# Mutations in a minibinder against the immunity factor for TNT

The target is the immunity factor for TNT, from Mycobacterium.

Target sequence: MTSGIQLSQRLEEWAKLADYTLTPSSSTRDGRPIFWSGLGESRLFVGKKPDGWLVITDSDRMESEWFVLAAPSIDTIEKYLFGKFGMYIRGTRNLPRIGVPVSAGDQHSDFNIETREYEGVERFALVAPDGSAIAVGSADKITATADLKKLALYLNATIDQIEASMLDPDGKPLFERR

Starting binder sequence: LDEQILALLKDFNVDEVDARELVETAGGLSKAELFEALANYVRQYDKDFGRFKNEASRQEFMRRLREIFA

Structure prediction before any mutation:
């Protein structure tokens, strides 16, 4: 059975640089795409919920899946994953630490971080000016804030800019050196 | 408590800007909520930034975290 979720070949190749291999239709009962690393020690699942939202979960060392992010748009899911794998690529290459520019959190955000209930859980969401949730993240404020601040940068960027930023020692143009 | 958390994060090479933002974001959390948030952060941080190169490092962070919250 296939999930009907189609991830780009560009994302698949980017994930390979981070040592993640995409299984586009897994042996799970729902056939979700899985990015896996090592001998399955780290697995990222991309699923689709009945409400049409796409959900990323992860599993470390055979542990139960953890909610990472949900979004209604595959474009948002792909940009998030380009960023996530990009950070992994930096780690494998021992590139310098980077972080969200201090000024960017105040100057350029048309998005807010607000609480939203998703599937019975109060979570933090990245919210557009019209009040719609662009993405819903962790119920954990610390994790969610870190993730959603980065996602806001990615949403205002092209894939080319995300990739270039992750390969640049200073993280330009999206990030700053820390 | 904040000073102990900052010291721990610094010992595990979390840069000062990120560590201060984490502590600021955590403002208003109960002691129990903060412990759980930091435990979750370590798991995500390990994956996202490669801070803990092996399980022994992650376990040492958790041991020190439990000490701070004991």
């Amino acid at each position: 059975m296939t999930s009907g979720i189609q991830l780009s070949q560009r994302l698949e190749e980017w994930a390979k640089l981070a040592d993640y291999t995409l299984t586009p239709s897994s042996s799970t009962r729902d056939g979700r795409p899985i990015f896996w690393s090592g001998l399955g020690e780290s697995r990222l699942f991309v699923g689709k919920k009945p409400d049409g939202w796409l959900v990323i979960t992860d599993s470390d060392r055979m542990e139960s899946e953890w909610f990472v992010l949900a979004a209604p748009s595959i474009d948002t899911i792909e940009k998030y994953l380009f960023g996530k794998f990009g950070m992994y690529i930096r780690g494998t290459r021992n590139l310098p630490r980077i972080g969200v520019p201090v000024s960017a959190g105040d100057q350029h955000s048309d998005f807010n971080i607000e609480t939203r209930e998703y599937e019975g859980v109060e979570r933090f969401a990245l919210v557009a000016p019209d009040g719609s949730a662009i993405a819903v993240g962790s119920a954990d404020k610390i994790t969610a804030t870190a993730d959603l601040k980065k996602l806001a940068l990615y949403l205002n960027a092209t894939i080319d800019q995300i990739e270039a930023s992750m390969l640049d020692p200073d993280g330009k143009p999206l990030f700053e050196r820390r | 408590l904040d000073e102990q958390i900052l010291a721990l994060l610094k010992d595990f090479n979390v840069d000062e800007v990120d560590a201060r933002e984490l502590v600021e974001t955590a403002g208003g959390l109960s002691k129990a909520e903060l412990f759980e948030a930091l435990a979750n952060y370590v798991r995500q941080y390990d994956k996202d930034f490669g801070r803990f190169k092996n399980e022994a490092s992650r376990q040492e962070f958790m041991r020190r975290l439990r000490e701070i919250f004991a």

Every structure and binding outcome here comes from computation, not from measurement.

## Binder position 21 and the target's acidic patch

Round 1 is E21Q. Once this variant is adopted, the binder is predicted to bind the target more tightly than the starting design does. Glu21, on binder helix 2, only grazes the target's Lys149, while Gln21 lightly brushes the target's Val100, Val102 and Arg178.

Glutamine keeps roughly the size of glutamate, drops the charge and can donate hydrogen bonds. A neutral amide may sit more comfortably beside valines, although contacts this faint cannot settle the reason. E21Q is carried forward in the running best.

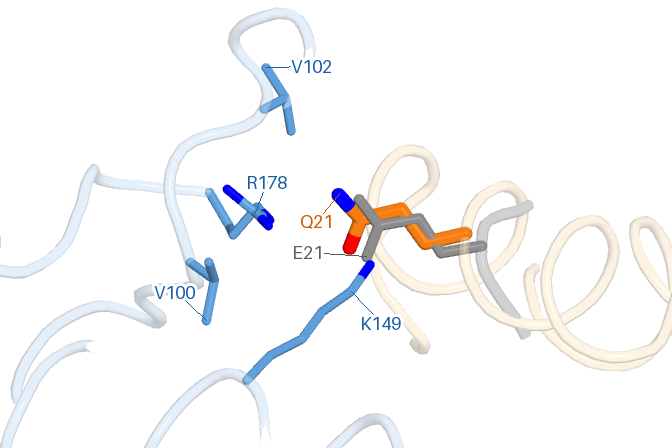
E21Q, with the old side chain in gray, the new one in orange, and target residues Val100, Val102, Lys149 and Arg178 in blue. Throughout, dashed lines are the polar contacts of just the one model drawn; some don't hold up in repeat predictions, and the text doesn't count them.

In round 2, K47L, when placed in the running best, leaves predicted binding about where it was. Lys47, on binder helix 3, lies against Asp58 on a target strand and forms a salt bridge with it. Leu47 has no charge to offer and makes only glancing contact with the target's Asp58 and Tyr88. The contacts do not explain why losing the bridge costs so little. The running best keeps Lys47.

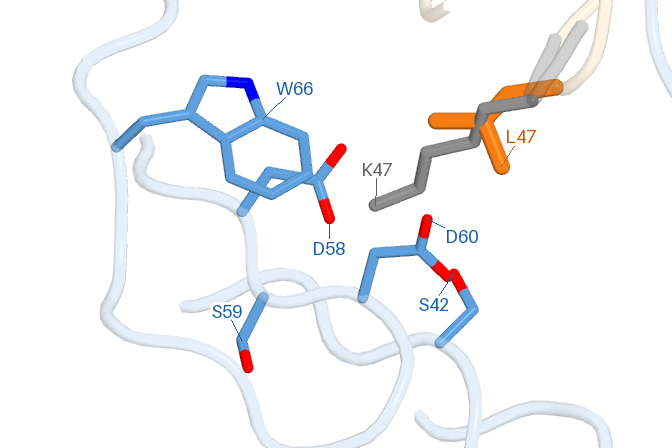
K47L, shown with target residues Ser42, Asp58, Ser59, Asp60 and Trp66.

## Around the target's Arg97

Round 3 makes the aromatic swap Y45W in the binder, which is predicted to leave binding essentially as is. Tyr45 on helix 3 just reaches Arg97, in a target loop, whereas Trp45 holds no consistent contact with the target. The binder's Arg51 also stops resting against Arg97. The larger ring brings no evident benefit, and Tyr45 stays.

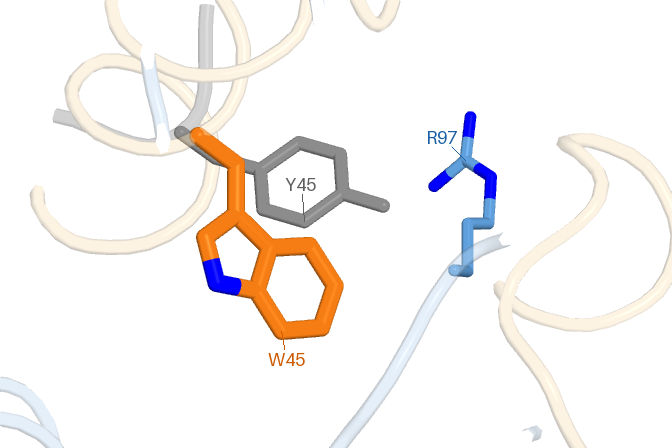
Y45W, shown with the target's Arg97.

In round 4, R51I renders the binder far more potent at binding the target, according to the prediction. Arg51, in a binder loop, presses against the target's Arg97, putting positive charge next to positive charge. Ile51 hardly meets Arg97, and the binder's Tyr45 now forms a hydrogen bond to that arginine.

Since isoleucine makes so little contact itself, the gain probably comes from relieving repulsion, which may also free Arg97 to settle against the tyrosine. R51I joins E21Q in the running best.

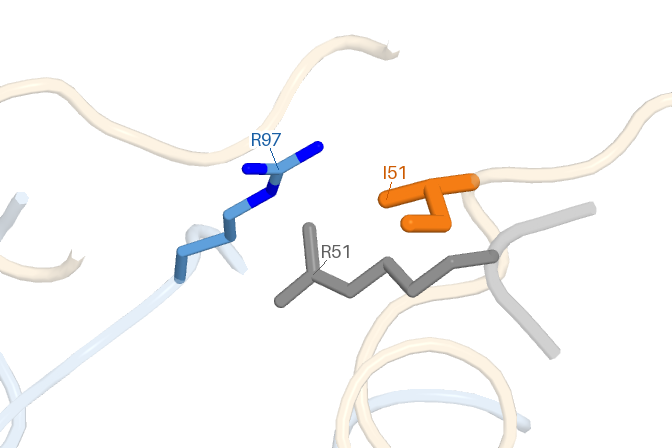
R51I, shown with the target's Arg97.

## The salt bridges and the surface near Ile142

Round 5 tests K47H, following which the binder is expected to bind the target less tightly. In the current running best, Lys47 forms salt bridges with the target's Asp58 and Asp60. His47 gives these up and leans on the target's Tyr88.

Histidine is shorter than lysine and mostly uncharged at neutral pH, so it is a poorer partner for aspartates. Lost charge cannot be the whole story, though, because leucine is tolerated in round 2. The difference may lie in the shape of the ring or in the changed background, where lysine also reaches Asp60. The mutation is dropped.

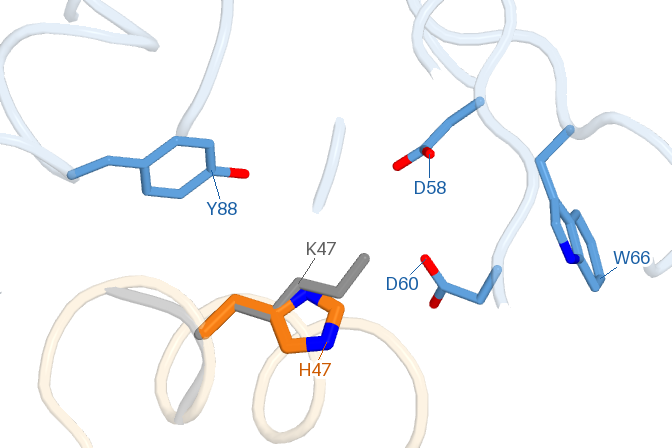
K47H, shown with target residues Asp58, Asp60, Trp66 and Tyr88.

Following A37G in round 6, predicted binding to the target is enhanced. Ala37 on binder helix 3 sits against the target's Ile142. Gly37 only skims the target's Asp140, Ile142 and Thr143, and the binder's Thr25 loses its own contact with Ile142.

The contacts alone do not explain this gain, and glycine usually costs a helix some stability. One possibility is that removing the methyl group lets the two surfaces seat more comfortably. The running best now carries E21Q, R51I and A37G.

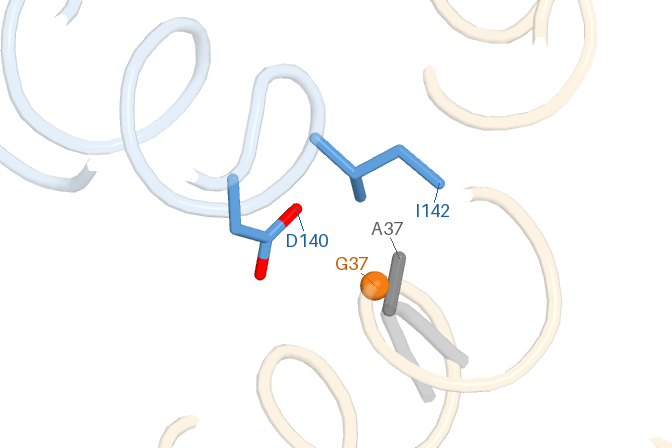
A37G, shown with target residues Asp140 and Ile142.

Round 7 is D18E, and with this variant in place the modelled binder holds the target more loosely. Asp18 on helix 2 both nestles against the target's Arg178 and forms a salt bridge with it. Glu18 keeps the bridge but loses the close packing. The charge is the same, so the extra methylene group probably spoils the fit. Asp18 stays.

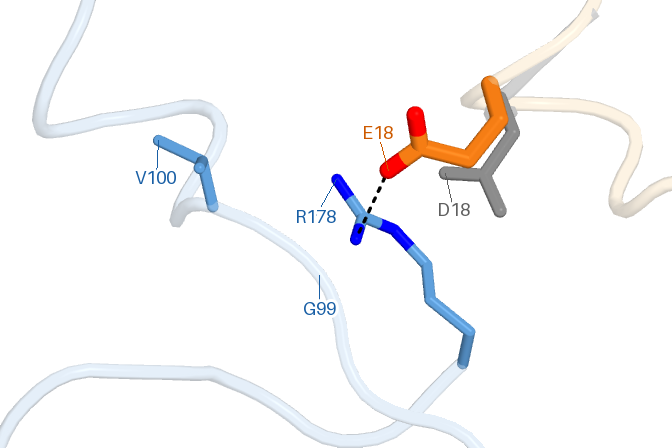
D18E, shown with target residues Gly99, Val100 and Arg178.

In round 8, placing K47R in the running best produces no clear shift in computed binding. Where the binder's Lys47 pairs with the target's Asp58 and Asp60, Arg47 pairs with Asp58 and donates a hydrogen bond to the target's Ser42. This looks like an even trade of polar contacts, and lysine is retained.

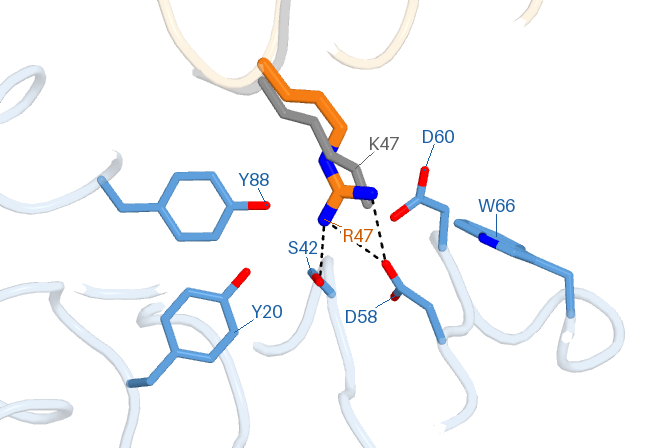
K47R, shown with target residues including Ser42, Asp58 and Asp60.

## Helix 3 beside Met87, Tyr88 and Arg97

Round 9 puts the acid-to-aromatic mutation D48Y in the binder and leaves predicted binding much as it is. Asp48 sits at the fringe of the target's helical residues Met87, Tyr88 and Lys150. Tyr48 lies against Met87 and Tyr88, and the binder's Phe49 gains contact with Met87 too.

A ring is a reasonable match for those largely nonpolar side chains, but added contact does not automatically improve a design. The mutation is not carried forward.

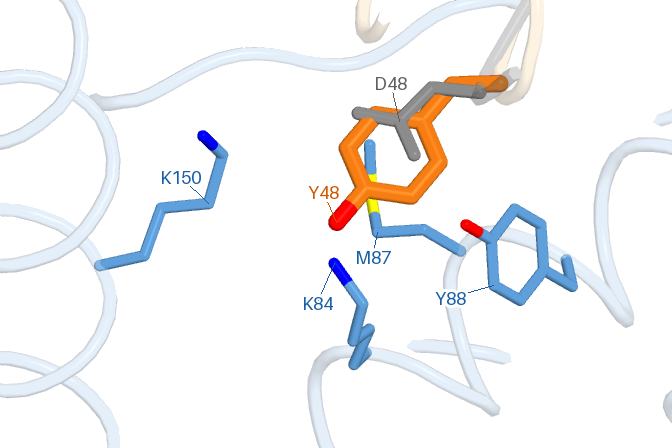
D48Y, shown with target residues Lys84, Met87, Tyr88 and Lys150.

In round 10, F49E is predicted to render the binder far less potent at binding the target. The binder's Phe49 rests against the target's Arg97, and Glu49 replaces that packing with a salt bridge. Elsewhere, binder Lys47 gains a hydrogen bond to target Ser42, while binder Gln44 loses its hydrogen bond to target Tyr88.

Arginine has a flat guanidinium group and an aliphatic stem, both good surfaces for an aromatic ring. A charge pair, which must compete with water, apparently cannot make up for the lost ring and the accompanying changes. Phe49 stays.

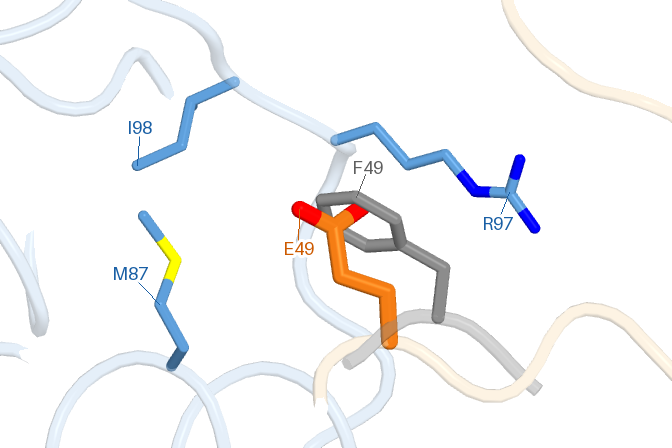
F49E, shown with target residues Met87, Arg97 and Ile98.

## Along binder helix 2

Round 11 tests D18Y, after which the binder is expected to bind the target much less tightly. Asp18's salt bridge and packing with the target's Arg178 give way to a marginal touch from Tyr18. Binder Gln44 also loses its hydrogen bond to target Tyr88, although binder Asp48 gains contact with target Met87.

Read alongside D18E, this suggests that position 18 needs both a negative charge and a short side chain. Glutamate supplies only the charge, and tyrosine supplies neither. The running best is unchanged.

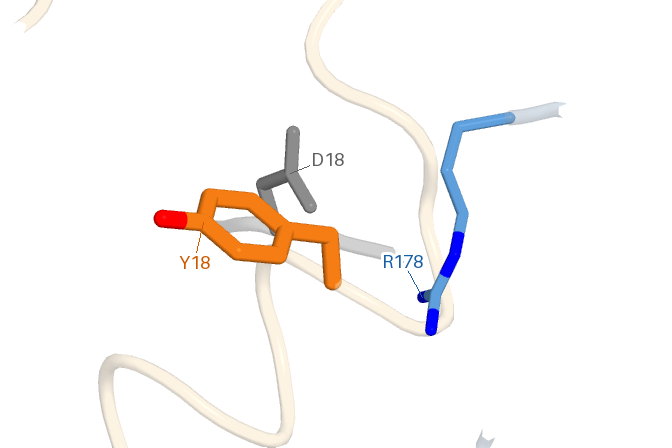
D18Y, shown with the target's Arg178.

Following L22Y in round 12, computed binding is reduced. Leu22 and Tyr22 both sit against the target's Ile142, but the variant loses the salt bridge from the binder's Asp15 to the target's Arg178. The bulkier ring may nudge helix 2 and the loop before it out of position. Leu22 is kept.

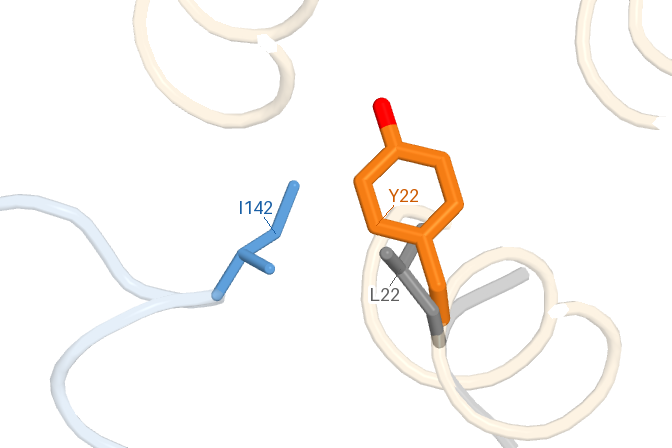
L22Y, shown with the target's Ile142.

Round 13 is T25V, and with it the binder is predicted to bind about as before. Thr25 and Val25 both lie against Lys141 and Thr145 on a target helix. These side chains have nearly the same branched shape, so the hydroxyl group seems dispensable. With nothing gained, Thr25 remains.

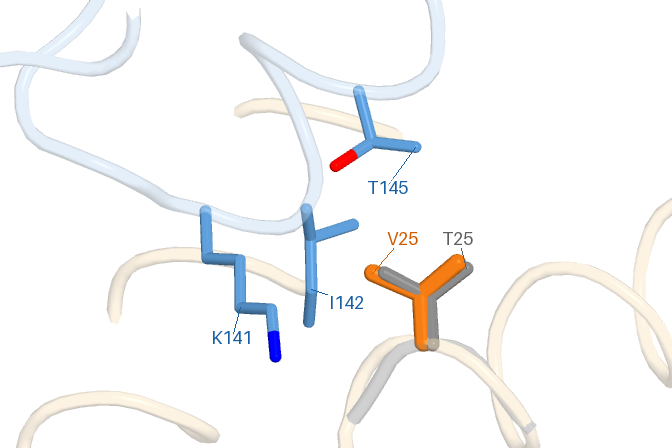
T25V, shown with target residues Lys141, Ile142 and Thr145.

## The loop before helix 2, and position 34 on helix 3

In round 14, N13D, when placed in the running best, leaves modelled binding roughly where it was. The binder's Asn13 has a backbone hydrogen bond with the target's Arg97. Asp13 keeps it and adds a salt bridge to the same residue. The cost of stripping water from the charges may cancel their attraction. The mutation is not kept.

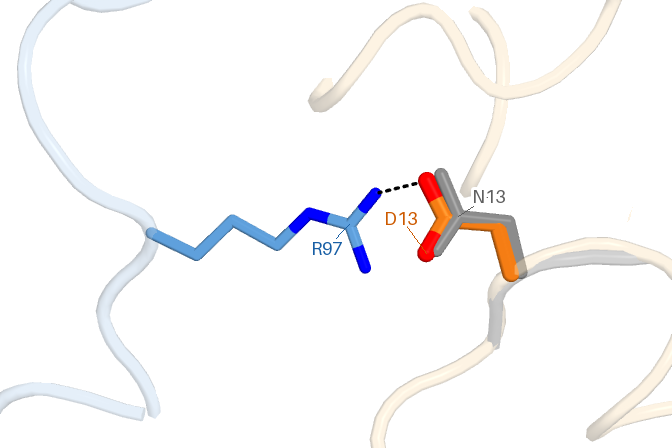
N13D, shown with the target's Arg97.

Round 15 makes the nonpolar-to-acidic mutation L34E in the binder, which greatly weakens predicted binding. Leu34 has only slight contact with the target's Ile142. The Glu34 variant cannot be placed reliably on the target, so there are no new contacts to interpret. Leucine may support the binder's own fold in a way a charged residue cannot, but that is conjecture. Leu34 stays.

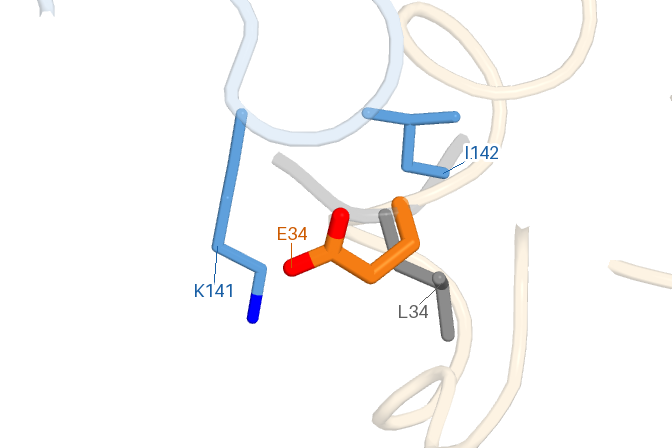
L34E, shown with target residues Lys141 and Ile142.

## The whole interface

The best design in the series carries E21Q, A37G and R51I. It is predicted to bind far better than the starting design, and its interface is modelled with confidence.

Final binder sequence: LDEQILALLKDFNVDEVDARQLVETAGGLSKAELFEGLANYVRQYDKDFGIFKNEASRQEFMRRLREIFA

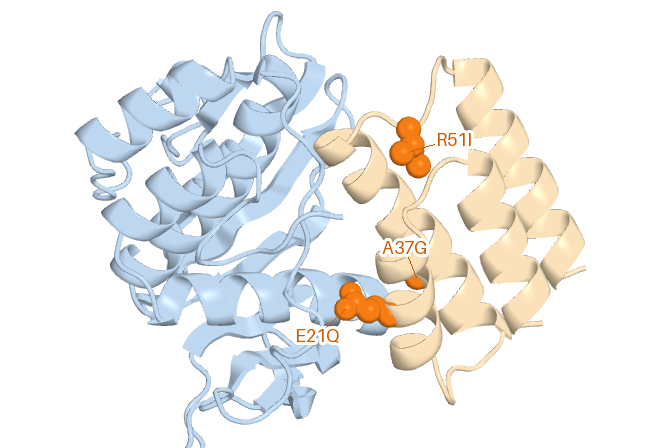
The whole final complex, with the target in pale blue, the binder in pale orange and the side chains that differ from the start as orange spheres.

Around the target's Arg97, the predictions favor an aromatic ring at binder position 49 and an uncharged residue such as isoleucine at 51, with hydrogen bonds from Tyr45 and through the backbone at Asn13. At the target's Arg178, they favor the short acid Asp18 and the neutral Gln21, which forms a hydrogen bond to it in the final model. The binder's Asp15 and Val17 complete that site.

Near the target's Ile142, the preference is for leucine at binder positions 22 and 34, glycine at 37 and a small branched residue at 25. The binder's Ala26, Leu29 and Tyr41 also line this patch, and its Asn40 and Gln44 form hydrogen bonds to the target's Asp140 and Tyr88 respectively, though none of these is mutated here. Facing the target's Asp58 and Asp60, lysine or arginine serves at position 47, and leucine is tolerated in an earlier background.

The predictions argue against arginine at binder position 51, histidine at 47, a longer or bulkier residue at 18, tyrosine at 22, and glutamate in place of Leu34 or Phe49.